# Fitting a nanobody to a charged surface on a VapC homolog

A charged protein surface poses a problem of exchange: groups that give up water on binding need suitable partners in return. The site here, on a homolog of the endonuclease VapC from Haloferacales, mixed acidic side chains with arginines and exposed hydrophobic residues. All structures and binding outcomes below were computed by a predictive model rather than measured.

Target sequence: MGQVTVVFDTNVLISGFGFGGKPKECIDLAVMGYVQMVISEDALDEFRRVLTYDRLPFDEEEQQTLPDDLIRLTGAKVINPEVSVEVIEDDPDDDVFLECALAAGADYIVSGNDHLLDEHPFRGIKIVEPAEFLTLIRD

Starting nanobody, the first lead: EVQLVESGGGLVQPGRSLTLSCAASGFTIIGSVLGWYRQAPGKQRELVAAILDSSTNYADSVKGRFTISRDNAKNSIYLQMNSLRPEDTALYYCAAQSTRGKGDEYWGQGTQVTVSS

In silico complex, binder last:
């Protein structure tokens, strides 16, 4: 039986590593091997960039090491989708997560972003908040 | 034009409650880390509470007393301050930083909270 495949948006990753709570619990499912995380090169680049923002609680060492630690700890599959999706008009940068999930055949996108959540369901992909994801997977 | 406008400050007695509001215009708060900061005279500005989507973080000195929240439809965030103490006296600022693009950072002008007998 195939493992559940999930894409986490950047703010779920940032919240999990920087704030904790439900986003951290979602990432921990991937760390423990209960779900397979997938991330695109574009999304990983966004994660690297956002880690450096002054309002976020990452020191210089964390900014340097967390992108590699994310991949090592979760076993995330890094992909490079070659097709573009133009779905989220208000924030085209969020199309990156739809592209990643489509290319990977992911079951879920986990996001707290209403622009992404409003696209649920997207071509069979479920787009849910962290708390809902935990409920669905733990059942 | 981007603006953050705080309101709700005032003079209150110790033990009472106060709600601060921050209305954003010129950008959406969706996809931004949002926070309340405060600065007392002669002290450095300090983080009080931050919110990113539904995840929150609080300074130890306010945990259990203060609650940050957001209303996406009103493009606003709030700070509910309960059990106020004289040491909470400060100028309170709202701040936002987009998690997209260049990470543009915005600050309000502040609202004064004074807790005194």
């Amino acid at each position: 039986m195939g493992q559940v495949t999930v894409v986490f948006d950047t703010n779920v990753l940032i919240s999990g590593f920087g704030f904790g709570g439900k986003p951290k619990e979602c990432i921990d499912l991937a760390v423990m091997g209960y779900v397979q995380m997938v991330i695109s090169e574009d999304a990983l680049d966004e994660f690297r960039r956002v880690l450096t923002y002054d309002r976020l609680p990452f020191d210089e060492e964390e900014q340097q090491t967390l992108p590699d630690d994310l991949i090592r700890l979760t076993g995330a599959k890094v992909i490079n989708p070659e097709v573009s999706v133009e779905v989220i008009e208000d924030d085209p940068d969020d199309d990156v997560f739809l592209e990643c999930a489509l290319a990977a055949g992911a079951d879920y996108i986990v996001s707290g972003n209403d622009h992404l959540l409003d696209e649920h369901p997207f071509r069979g992909i479920k787009i849910v908040e962290p708390a809902e994801f935990l409920t669905l997977i733990r059942d | 034009e981007v603006q953050l406008v705080e309101s709700g400050g005032g003079l209150v007695q110790p033990g009472r409650s106060l709600t601060l509001s921050c209305a954003a215009s010129g950008f959406t708060i969706i996809g931004s880390v949002l926070g309340w900061y405060r600065q007392a005279p002669g002290k450095q500005r300090e983080l009080v509470a931050a919110i990113l989507d539904s995840s929150t973080n609080y300074a130890d000195s306010v945990k259990g007393r203060f609650t940050i929240s957001r209303d996406n439809a009103k493009n606003s965030i709030y700070l509910q301050m309960n059990s106020l103490r004289p040491e909470d006296t400060a100028l309170y600022y709202c701040a936002a930083q987009s998690t997209r693009g260049k990470g543009d950072e915005y600050w309000g002008q502040g609202t004064q909270v004074t807790v005194s007998s």

Numbering runs sequentially along each chain, not by an antibody scheme.

## Q97→F + T99→M

In the binder's CDR3, Q97 lay against target Y53 and R55 and hydrogen-bonded to the backbone of D54 and R55. Binder T99 hydrogen-bonded to target N11 and touched V50. The predicted effect of replacing both was strongly unfavorable. No reliable binding arrangement emerged, perhaps because neither new side chain could replace those hydrogen bonds.

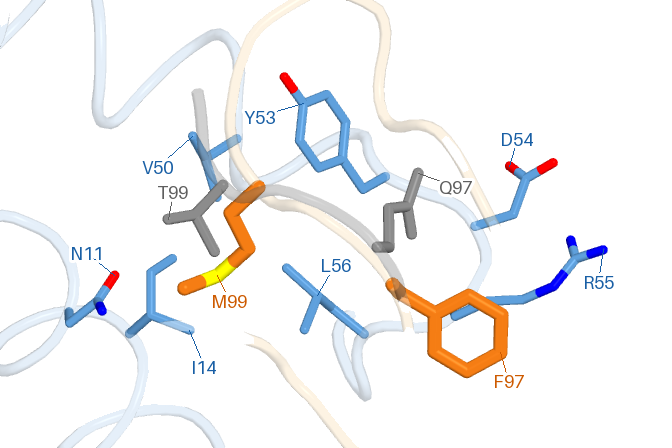
Q97→F + T99→M near target N11, V50, Y53 and R55, with old side chains gray, new ones orange and target residues blue. The close-ups each come from a single predicted structure, whose polar contacts are dashed; the text goes by what most predictions agree on, which may be fewer bonds.

## I51→V + T99→I + G101→Q

Binder I51, in CDR2, grazed target F19. In CDR3, T99 bonded to target N11, and the G101 backbone to target R49 and Y53. These substitutions yielded a looser predicted binder. I99 touched target T10, E46 and V50 but lacked the hydroxyl that had bonded to N11, a plausible cost that this mutant did not isolate.

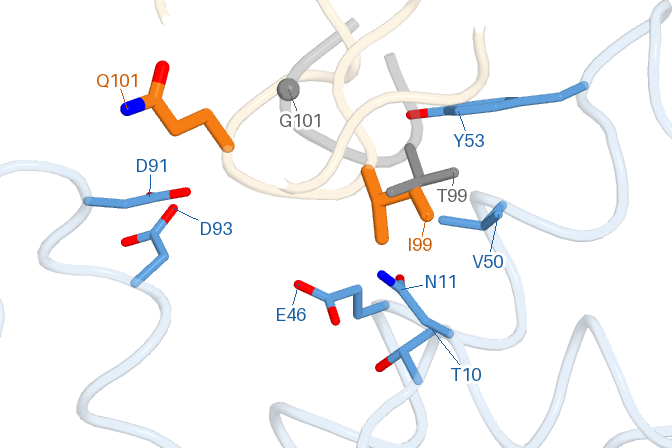
T99→I + G101→Q near target T10, N11, E46, V50 and D93.

## A50→I + D53→T + G101→W

In CDR2, A50 touched target F19 and D53 skimmed target N11 and G112, while G101 made its backbone bonds from CDR3. With these substitutions, the binder appeared to bind less tightly in the model. I50 still met target F19, and W101 kept the bond to target R49 but lost that to Y53. Tryptophan may have constrained the loop.

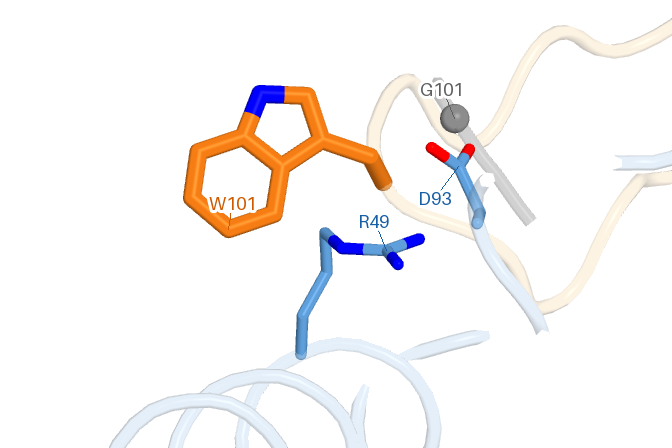
G101→W near target R49 and D93.

## V33→N + L52→T

V33, in CDR1, rested on target R55 and L56, and L52, in CDR2, on target N11, I14 and F19. This mutant was predicted to underperform the current lead by a wide margin. It could not be placed confidently, possibly because both substitutions put polar groups where hydrophobic ones had packed.

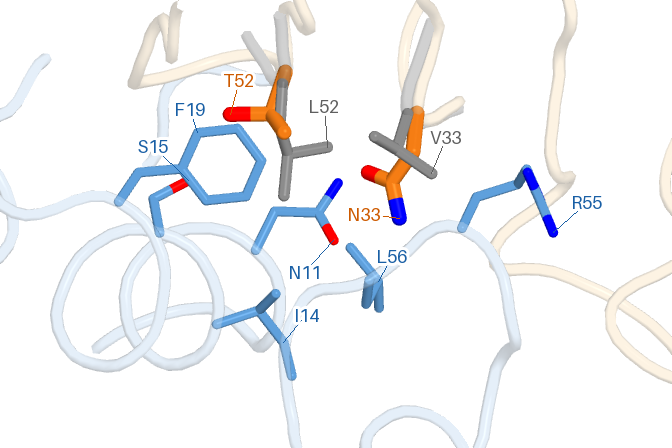
V33→N + L52→T laid onto the earlier pose, near target I14, F19, R55 and L56.

## I30→Y + D53→H + R100→K

I30, in CDR1, brushed target N113 and D114, and binder D53 made only light contact. R100, in CDR3, formed salt bridges with target D91 and D94. In this mutant, predicted recognition was much poorer. Y30 gained bonds to the backbone of target G112 and N113, but K100 bridged only to target D94, and binder T99 lost target N11. Lysine may have been a poor stand-in for arginine's broad guanidinium group.

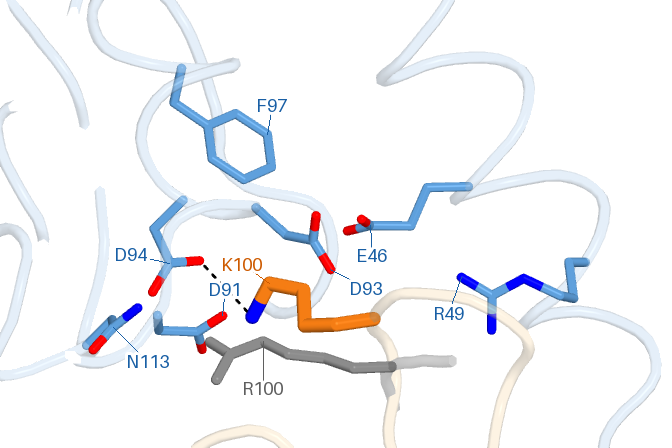
R100→K near target D91, D93 and D94.

## D53→Y + S98→E + E105→Y

Binder D53 lightly touched target N11 and G112, as CDR3's S98 did target Y53. Binder E105 paired with target R55, though close to the like-charged D54. The computed verdict on this combination was strongly unfavorable. The new binder Y53 hydrogen-bonded to target D9, while Y105 exchanged the salt bridge for a hydrogen bond. Losing that charge pair may have outweighed the gains.

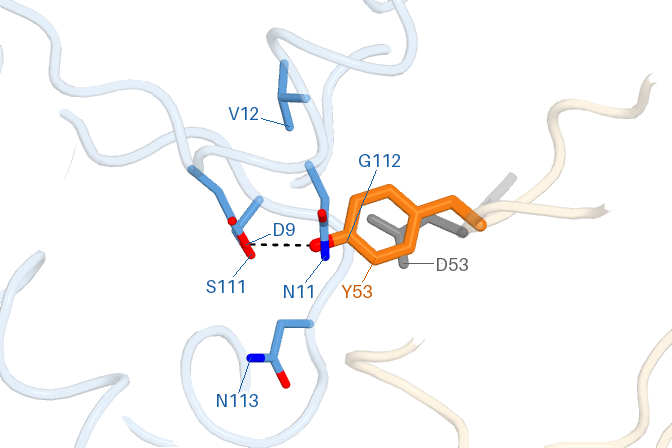
D53→Y near target D9, N11 and G112.

## I30→R

Binder I30 made only glancing contact with target N113 and D114. I30→R yielded a binder predicted to be about equivalent to the current lead, which remained the starting design. Arginine formed a salt bridge with target D114 and a hydrogen bond to H115. Desolvation, or the loss of binder Q97's bonds to the target backbone, may have offset these gains.

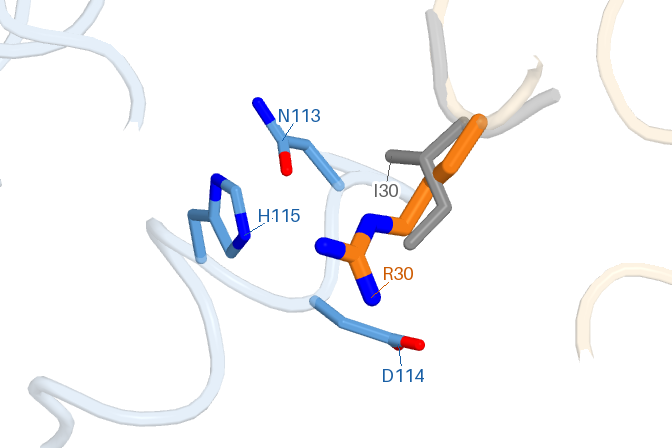
I30→R near target N113, D114 and H115.

## Q97→E

Binder Q97 sat against target Y53 and R55, bonding to the backbone of D54 and R55. With Q97→E, the binder appeared to bind more tightly in the model, and it became the current lead. Glutamate, similar in shape, stayed against target Y53 and formed a salt bridge with R55, a likely source of the gain. Binder Y37, in the framework, also acquired a hydrogen bond to target D54.

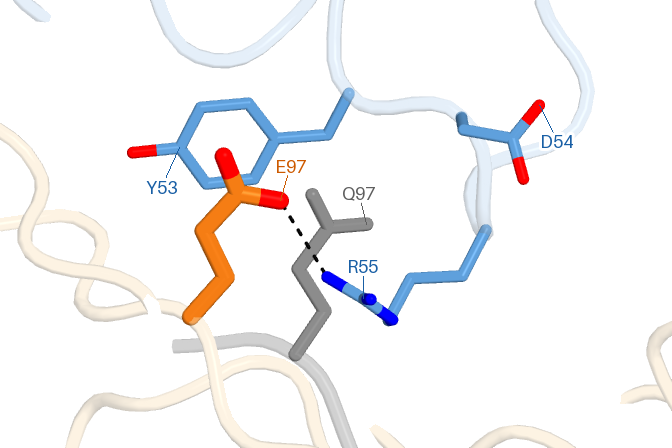
Q97→E near target Y53, D54 and R55.

## T99→H

Binder T99 bonded to target N11, touched V50 and now made a backbone bond to R49. The T99→H mutant was predicted to fall far short of the current lead. Histidine kept none of these contacts, making only a backbone bond to target Y53, and neighboring R100 lost target D9 and F97. The ring probably fitted poorly and displaced the loop.

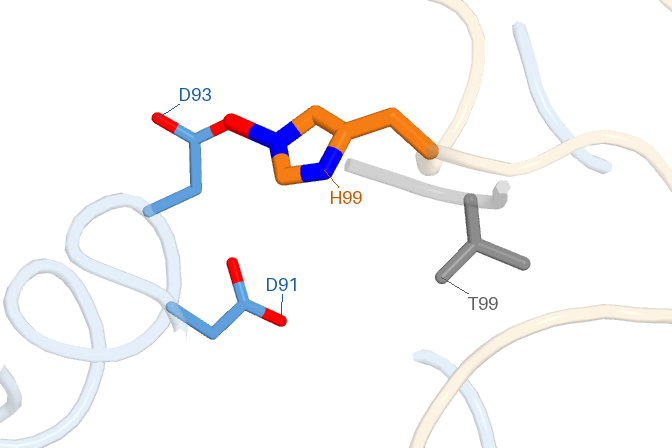
T99→H near target D91 and D93, with the old binder laid onto the new pose.

## R100→M

In the current lead, R100 bridged to target D9, E46 and D94 and lay against D93 and F97. In the R100→M mutant, predicted recognition was far poorer. Methionine touched only target D91. This lone substitution suggested that a long side chain without positive charge could not satisfy the acidic cluster.

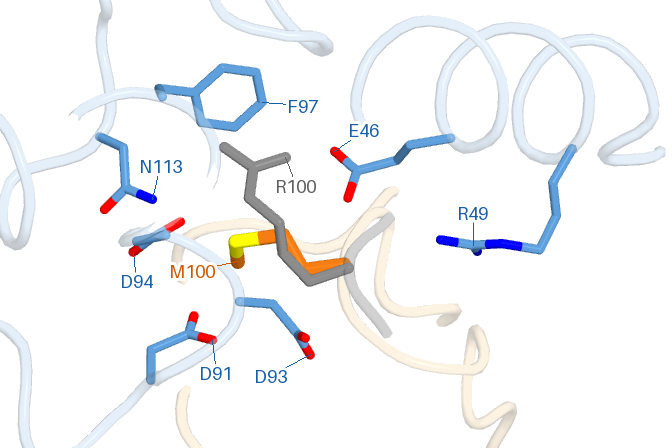
R100→M near target E46, D91, D94 and F97.

## A50→Q + K102→Q

Binder A50 now grazed target R55, and K102, in CDR3, grazed target R49. The predicted effect of the pair was unfavorable. Q50 reached target F19 and the R55 backbone, but binder V33 lost target Y53 and R55, and binder Y37 lost its bond to target D54. The new contacts may have come at the expense of better ones.

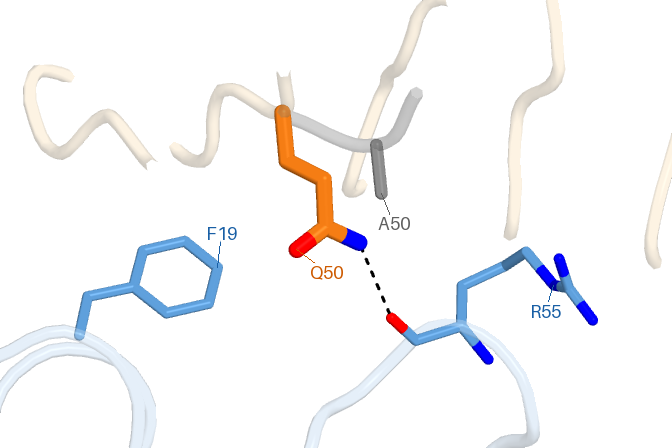
A50→Q near target F19 and R55.

## D53→S + T99→M + G101→R

Binder D53 touched target G112, T99 held target N11 and V50, and the G101 backbone bonded to target R49 and D93. These substitutions yielded a much looser predicted binder. The model found no dependable placement, leaving no contacts to interpret, although the result fitted the earlier losses on replacing T99.

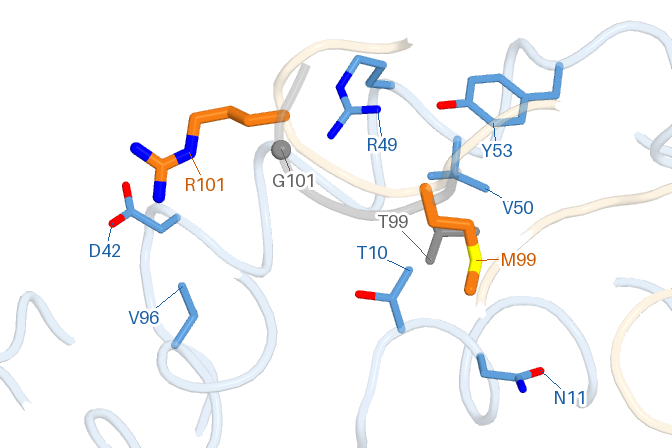
T99→M + G101→R near target N11, R49, V50 and Y53.

## S54→R + N57→G + K102→N

In CDR2, S54 had no steady partner and N57 rested on target F19, while CDR3's K102 scarcely reached target R49. With these substitutions, the modelled binder appeared to bind more tightly, and all three joined E97 in the current lead. R54 formed a salt bridge with target E129, whereas G57 and N102 made only faint contacts. The bridge was the most visible explanation, but it was never tested alone.

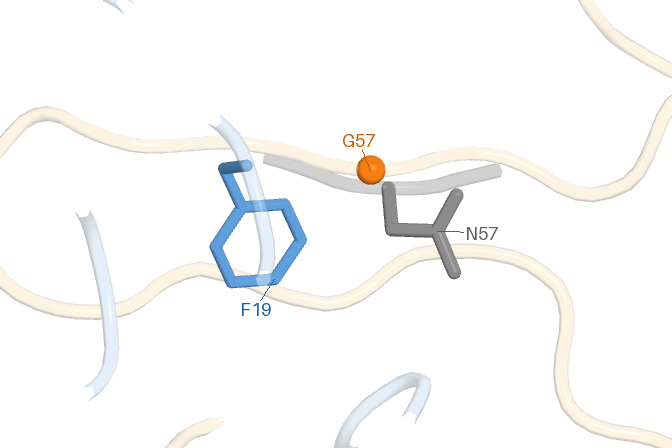
N57→G beside target F19.

## E97→Q + S98→K

Binder E97 touched target Y53 and paired with R55, and the binder's S98 backbone bonded to target Y53. This mutant was predicted to outbind the current lead, and replaced it. The restored Q97 hydrogen-bonded to target R55, K98 kept the backbone bond, and binder G31 gained one to target N11. These contacts did not clearly explain the gain. Added positive charge may have suited the acidic target, and E97's salt bridge was evidently dispensable in this setting.

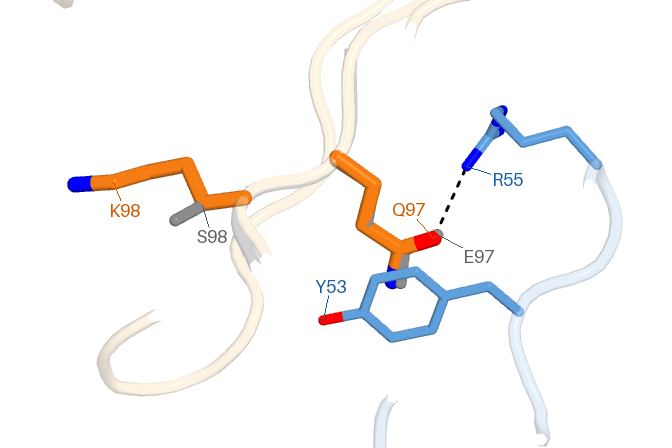
E97→Q + S98→K near target Y53 and R55.

## T99→K + N102→S + G103→F

Binder T99 still bonded to target N11. Further along CDR3, N102 brushed target R49, and G103 brushed target R49 and Y53. In this mutant, predicted recognition was much poorer, and it was not kept. K99 gained a salt bridge with target E46 but lost the N11 hydrogen bond, and F103 leaned on target R49. Binder R100 again lost target D9 and F97, suggesting a disturbed loop.

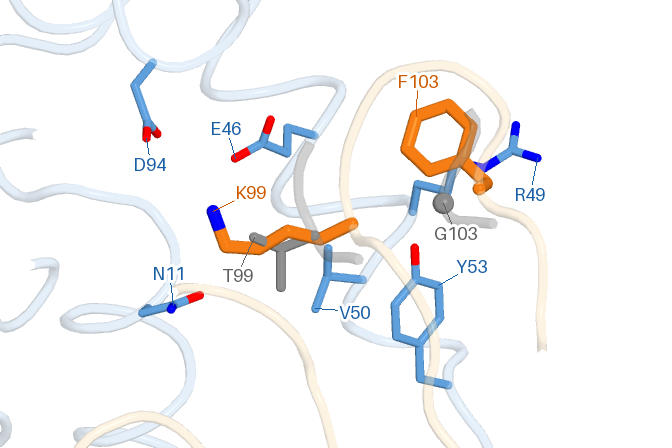
T99→K + G103→F near target N11, E46, R49 and V50.

## The resulting design

The best design carried S54→R + N57→G + S98→K + K102→N, with position 97 back at glutamine. It was predicted to bind far better than the start, with a confidently modelled interface.

Final sequence: EVQLVESGGGLVQPGRSLTLSCAASGFTIIGSVLGWYRQAPGKQRELVAAILDRSTGYADSVKGRFTISRDNAKNSIYLQMNSLRPEDTALYYCAAQKTRGNGDEYWGQGTQVTVSS

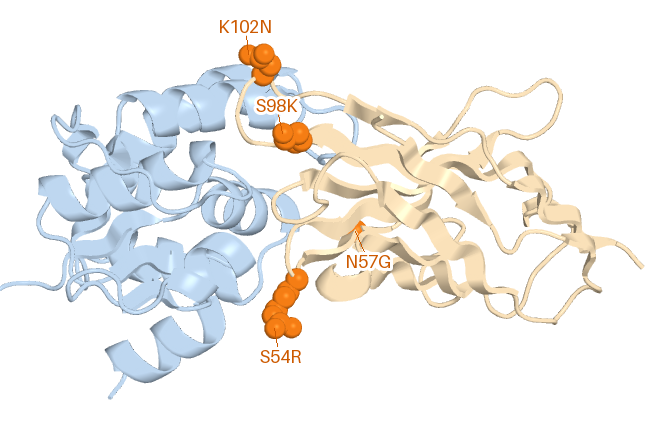
The final complex, with the target pale blue, the binder pale orange and side chains differing from the start as orange spheres.

## What the predictions favored

The clearest preferences lay in the binder's CDR3: a small, hydroxyl-bearing threonine at 99 against target N11 and V50, and arginine at 100 among target D9, E46 and D94. Every mutant that replaced either lost ground, even when it added contacts. Target R55 was best served by glutamine or glutamate at binder position 97, alongside binder Y37 and E105.

Evidence from combined substitutions was less direct. It favored hydrophobic side chains at binder positions 33 and 52, glycine at 101, lysine at 98, and arginine at 54, facing target E129. The predictions argued against enlarging binder residue 99, removing the charge at 100 and, more tentatively, adding bulk at 50 or 101 or making 33 and 52 polar.